The surface this binder covers is the face of a small beta sheet, where exposed aromatic side chains lie among charged residues and flanking loops. It belongs to a bacterial cold shock domain-containing protein, and the binder is a helical minibinder of 83 residues. All structures and effects here are computed by a predictive model, and real binding may differ.

The target sequence is MASGKIKWFDNQRGIGFIEQNSGQDVFLHYAYVVGPGFKNFEPGEEVTFDIMITDKGLKAQNVHRVGRPGQ

The binder starts as MSEEMRKAAEAVLEALKKGPGTEEMRKGLIRLFELAGYSPEDAEMALKMLRETGDKKLFLTMIMFFDFPEDVVEAIKEVKKRL

The target offers a hydrophobic patch of Trp8, Ile15, Phe17 and Phe27, which the binder covers with helices 3 and 4, using Met45, Met49, Leu58, Met62, Phe65 and Phe66. Around it, binder Asp42, Asp55, Asp67 and Lys77 form salt bridges with target Arg13, Lys7, Lys56 and Asp55, respectively. Each candidate is built on the best design so far, the template, and compared with it. All changes are in the binder.

We begin with methionine 45 to arginine, threonine 53 to tyrosine, leucine 58 to tyrosine and lysine 77 to arginine. Computed binding goes down sharply. In the template, Met45 lies against target Asp10, Arg13 and Ile15, so an arginine there might be repelled by Arg13, while the tyrosines might crowd target Trp8 and Phe17. The model cannot place this candidate reliably, so these remain guesses.

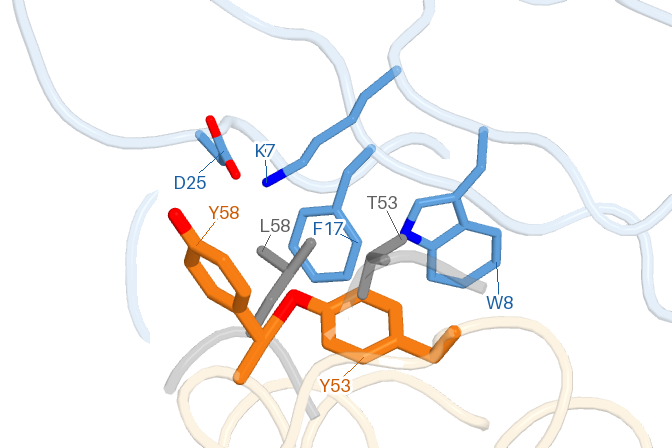
Leucine 58 to tyrosine and threonine 53 to tyrosine, with old side chains gray, new ones orange, and target Lys7, Trp8, Phe17 and Asp25 blue. These views use one predicted model apiece and draw its polar contacts as dashes; the description keeps to bonds found in a majority of the models.

Next comes leucine 58 to tryptophan, alone. It is predicted to be strongly deleterious. The leucine, on helix 4, fits among target Lys7, Phe17 and Asp25, and with tryptophan the binder has no dependable position. The large indole ring probably does not suit this partly charged site.

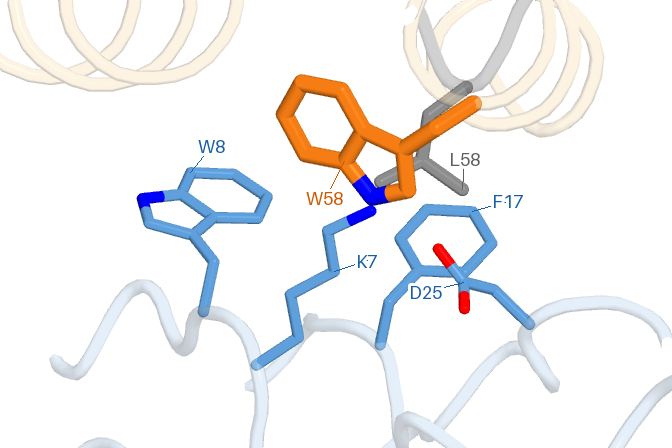
Leucine 58 to tryptophan, beside target Lys7, Trp8, Phe17 and Asp25.

Now take threonine 53 to isoleucine, leucine 58 to methionine, methionine 62 to leucine and lysine 77 to histidine. This candidate comes out far behind in the prediction. The old residues meet target Trp8, Phe17 and Asp55, among others, while the new contacts are uncertain. Histidine, usually uncharged, could weaken the salt bridge to target Asp55, but no single change can be blamed.

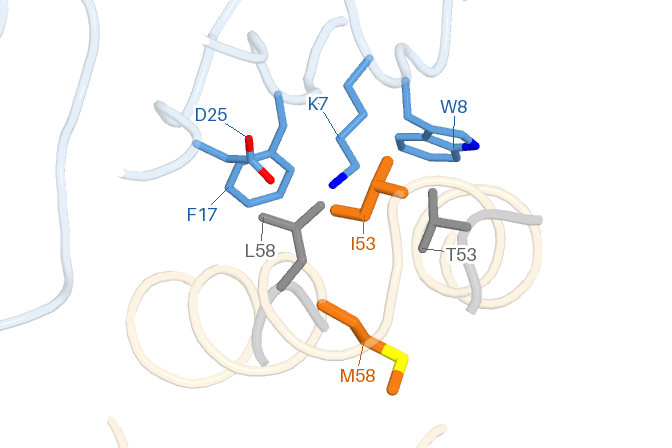
Leucine 58 to methionine and threonine 53 to isoleucine, laid onto the template's pose near target Lys7, Trp8, Phe17 and Asp25.

Glutamate 52 to aspartate, on helix 3, is predicted to be neutral. The glutamate hydrogen bonds to target Trp8, and the shorter aspartate keeps that bond while resting against the same residue. Either carboxylate seems to serve, and the template stays.

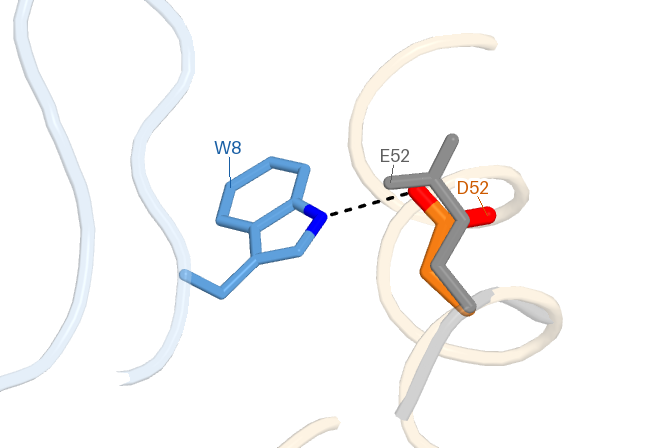
Glutamate 52 to aspartate, next to target Trp8.

Another candidate combines valine 12 to phenylalanine, alanine 46 to leucine, glutamate 74 to arginine and isoleucine 76 to phenylalanine. Computed binding falls a long way. These positions, in helices 1, 3 and 5, make no lasting target contact before or after, and the only loss is between binder Leu58 and target Asp25. That explains little, though larger side chains may disturb how the binder's own helices fit together.

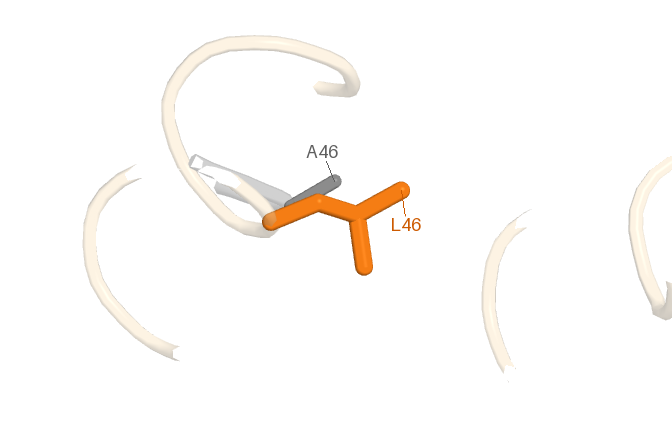
Alanine 46 to leucine, with no target residue close enough to draw.

What about leucine 58 to aspartate? It is predicted to be beneficial. Where leucine simply lies against target Lys7, aspartate forms a salt bridge, and it still touches target Phe17 and Asp25. The new charge pair appears to outweigh the like charge of Asp25 nearby. Elsewhere, binder Met62 reaches target Phe27 and binder Lys80 hydrogen bonds to the backbone of target Lys56, while binder Phe65 leaves target Gly57. This candidate becomes the template.

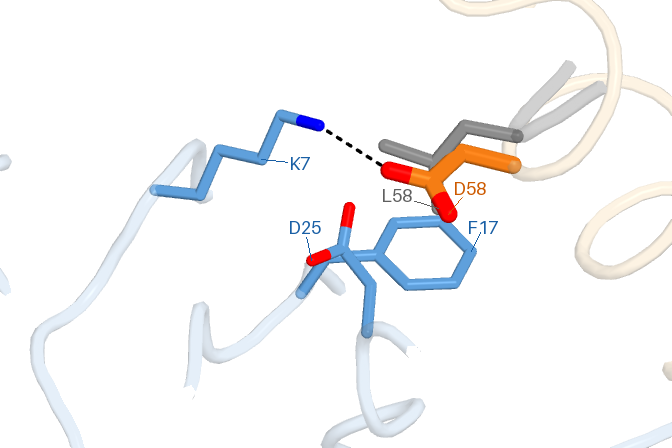
Leucine 58 to aspartate, among target Lys7, Phe17 and Asp25.

From there we have aspartate 55 to isoleucine, aspartate 58 to serine and phenylalanine 66 to tyrosine. The prediction puts this set far behind. Both carboxylates that pair with target Lys7 disappear, and the ring touching target Ile15 acquires a polar hydroxyl. Either could matter, but the modelled complex is too uncertain to say.

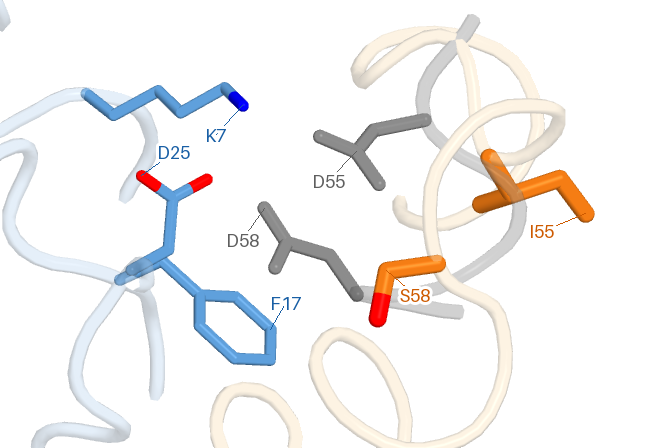
Aspartate 58 to serine and aspartate 55 to isoleucine, overlaid on the template's pose by target Lys7, Phe17 and Asp25.

With aspartate 42 to lysine, methionine 49 to leucine, aspartate 58 to glycine and phenylalanine 65 to tyrosine, computed binding drops steeply. No trustworthy arrangement emerges. The two aspartates pair with target Arg13 and Lys7 in the template, so this set removes two salt bridges and would put a positive charge beside the arginine. Glycine may also loosen helix 4.

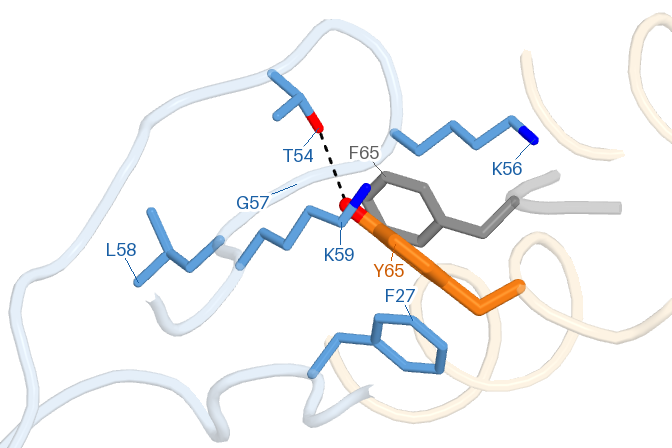
Phenylalanine 65 to tyrosine, with target Phe27, Thr54 and Lys56 through Lys59.

Consider threonine 53 to lysine, aspartate 55 to leucine and phenylalanine 66 to isoleucine. Together they are predicted to be highly deleterious. The original residues meet target Trp8, Lys7 and Ile15, respectively, and their replacements cannot be located with confidence. Removing an acid and adding a lysine plausibly makes this region less welcoming to target Lys7.

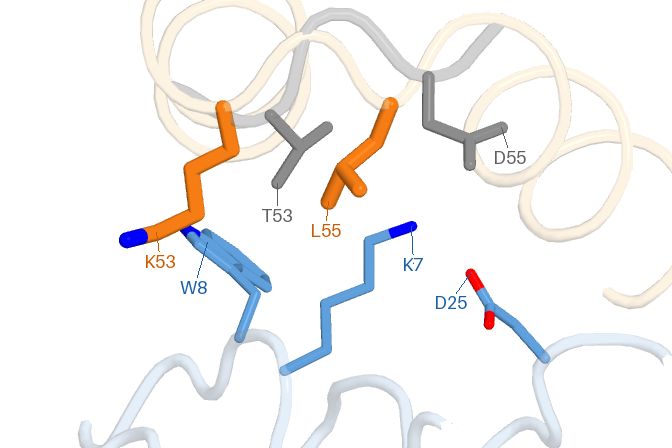
Threonine 53 to lysine and aspartate 55 to leucine, superimposed on the template's pose near target Lys7, Trp8 and Asp25.

Lysine 77 to glutamine, on helix 5, leaves computed binding about level. The salt bridge with target Asp55 gives way to a hydrogen bond to that residue's backbone. A neutral polar contact apparently suffices at this edge, although the template keeps its lysine.

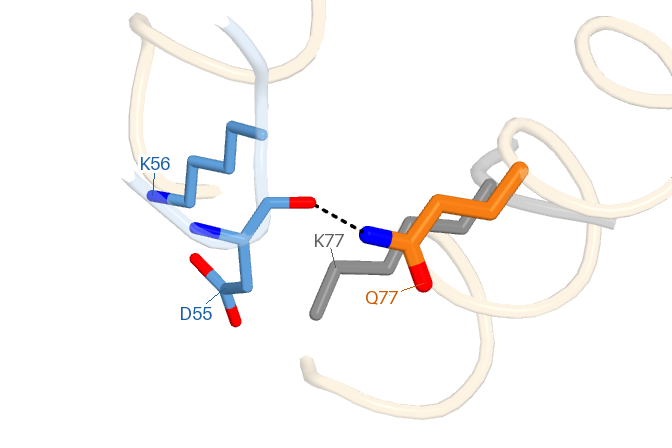
Lysine 77 to glutamine, facing target Asp55 and Lys56.

Then come aspartate 42 to valine, glutamate 52 to leucine, aspartate 58 to serine and phenylalanine 65 to methionine. The candidate lands far behind in the prediction. It gives up the polar partners of target Arg13, Trp8 and Lys7, along with the ring that meets target Phe27. Its placement is unresolved, and we cannot separate those losses.

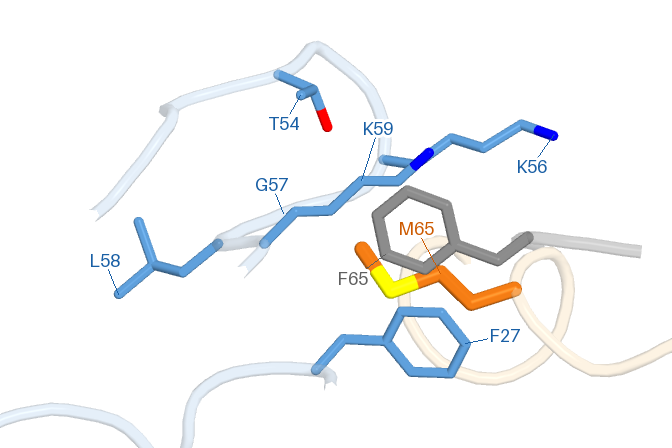
Phenylalanine 65 to methionine, near target Phe27, Thr54 and Lys56 through Lys59.

Lysine 48 to glutamate, aspartate 58 to phenylalanine and aspartate 67 to phenylalanine send computed binding down heavily. In the template, Lys48 only grazes target Trp8, and Asp67 now only brushes target Lys56. Suspicion therefore falls on position 58, where a bulky ring replaces the partner of target Lys7, though there is no reliable structure to confirm it.

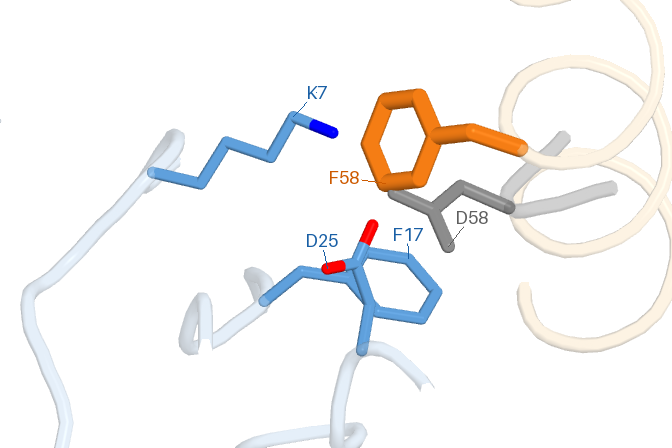
Aspartate 58 to phenylalanine, with target Lys7, Phe17 and Asp25.

Now take tyrosine 38 to leucine, methionine 45 to isoleucine, methionine 49 to phenylalanine and phenylalanine 65 to tryptophan. The combination is predicted to be neutral. Position 38 stays off the interface. Ile45 keeps target Asp10, Arg13 and Ile15 but loses Trp8, Phe49 touches target Phe17 as well as Trp8, and Trp65 adds target Thr54. Binder Lys48 and Met62 gain contact with target Trp8, while binder Phe66 loses target Ile15. These largely hydrophobic trades seem to cancel, and none is carried forward.

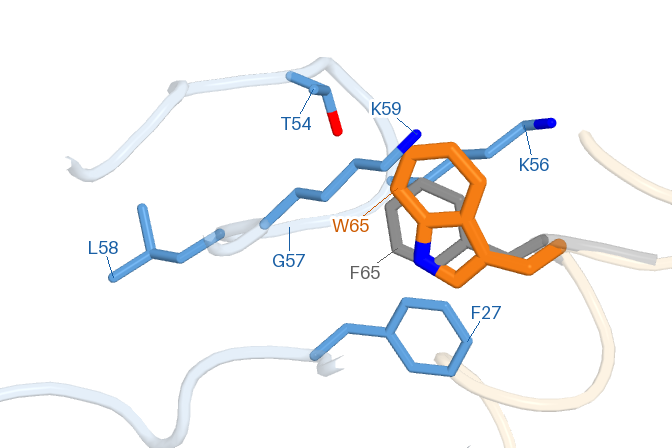
Phenylalanine 65 to tryptophan, beside target Phe27, Thr54 and Lys56 through Lys59.

Another set is aspartate 42 to histidine, methionine 49 to valine, glutamate 52 to leucine and methionine 62 to phenylalanine. Computed binding goes far down. The salt bridge to target Arg13 and the hydrogen bond to target Trp8 lose their acids, and a rigid ring may fit poorly where Met62 lies among target Ile15, Phe17 and Phe27. The model settles on no clear complex, so the cause stays open.

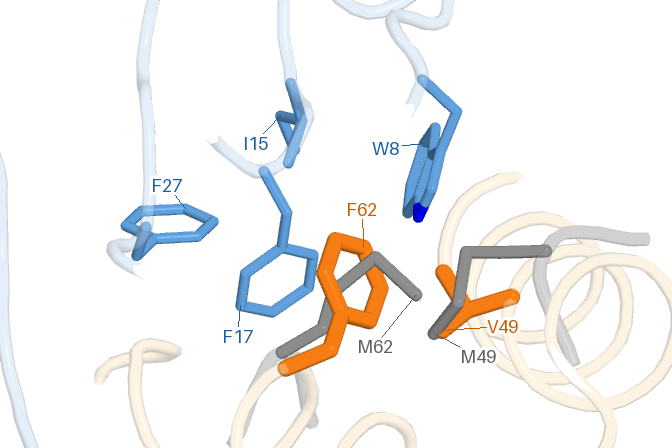
Methionine 62 to phenylalanine and methionine 49 to valine, with target Trp8, Ile15, Phe17 and Phe27.

Consider aspartate 55 to serine, methionine 62 to leucine, aspartate 71 to glutamate and alanine 75 to methionine. This candidate comes out ahead in the prediction. Ser55, in a loop, hardly reaches target Lys7, but it removes a negative charge near target Asp25, perhaps a good trade now that binder Asp58 pairs with that lysine. Leu62 keeps target Ile15 and Phe17 and lets go of Phe27, while positions 71 and 75 stay off the interface. Binder Glu41 gains a backbone hydrogen bond with target Arg13, and binder Thr53 meets target Lys7. The credit cannot be divided, and all four changes enter the template.

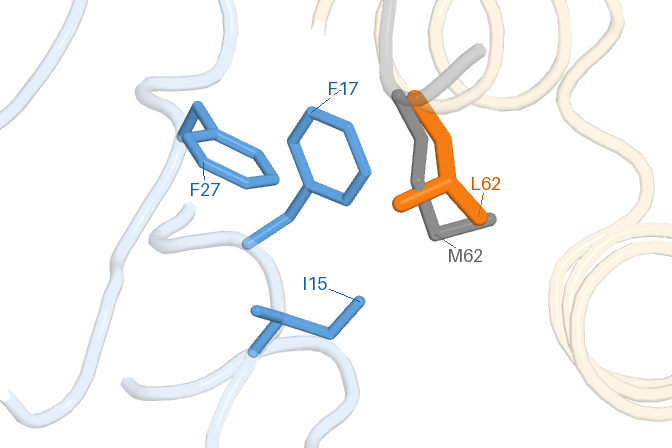
Methionine 62 to leucine, by target Ile15, Phe17 and Phe27.

Proline 40 to alanine is predicted to be neutral. Neither residue, at this early position in helix 3, holds a contact with the target, and the template keeps its proline.

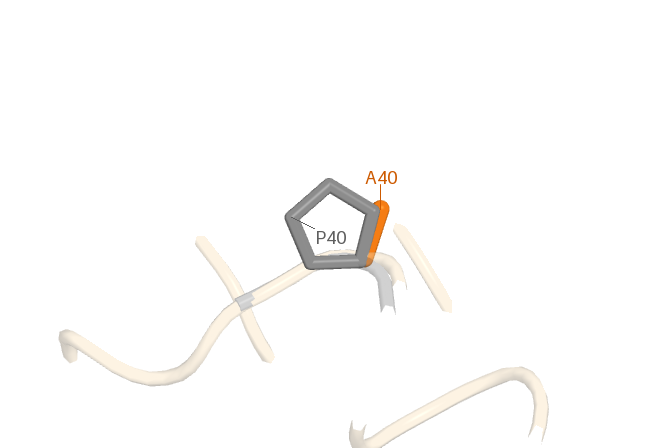
Proline 40 to alanine, with no target residue near enough to show.

With alanine 11 to glutamate, computed binding is essentially unchanged. This helix 1 position engages the target in neither form, so the added charge presumably has no partner there. The change is not kept.

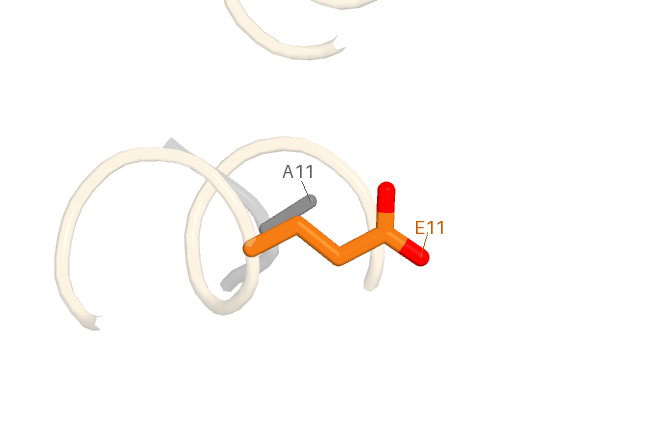
Alanine 11 to glutamate, with no target residue within drawing range.

Now take leucine 16 to valine, glycine 21 to tyrosine and aspartate 67 to glycine. Computed binding goes up. Position 16 is in helix 1 and the others are in loops, and none makes a persistent target contact in either template or candidate. Binder Phe65 nevertheless gains target Thr54 and Gly57, while binder Met64 loses its backbone hydrogen bond with target Lys56. A flexible glycine nearby might let Phe65 settle differently, but that change is not tested alone. All three are kept.

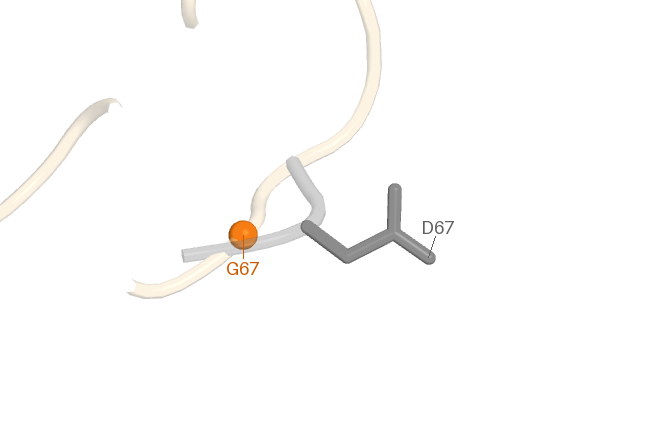
Aspartate 67 to glycine, with no target residue close enough to appear.

That candidate is the best overall, with a confidently modelled interface and predicted binding far above the start. It carries Val16, Tyr21, Ser55, Asp58, Leu62, Gly67, Glu71 and Met75.

Its sequence is MSEEMRKAAEAVLEAVKKGPYTEEMRKGLIRLFELAGYSPEDAEMALKMLRETGSKKDFLTLIMFFGFPEEVVEMIKEVKKRL

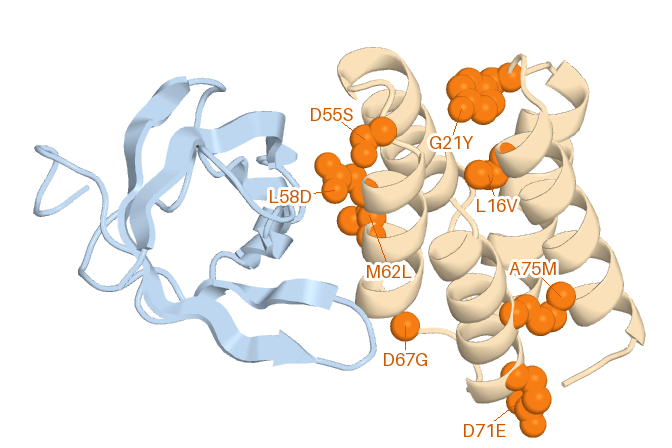
The whole final complex, with the target pale blue, the binder pale orange and side chains that differ from the start as orange spheres.

So what does this target want? The predictions favor hydrophobic cover for its central patch: binder Met45 and Met49 over target Trp8, binder Leu62 and Phe66 at target Ile15, binder Thr61 and Leu62 at target Phe17, and an aromatic ring at binder position 65 between target Phe27 and the loop bearing Lys56. Around that center they favor acids, most clearly aspartate at binder position 58 facing target Lys7, the only gain traced to a single change. Binder Asp42 facing target Arg13 and either acid at position 52 beside target Trp8 fit the same picture, though those acids are removed only alongside other changes. At binder position 77, lysine and glutamine do about equally well.

The predictions disfavor a bulky ring at position 58 and, on the less direct evidence of combined changes, stripping away the acidic rim or enlarging several residues away from the interface at once. They favor a close hydrophobic fit in the middle, with a charged partner for the target's Lys7 and Arg13 on either side.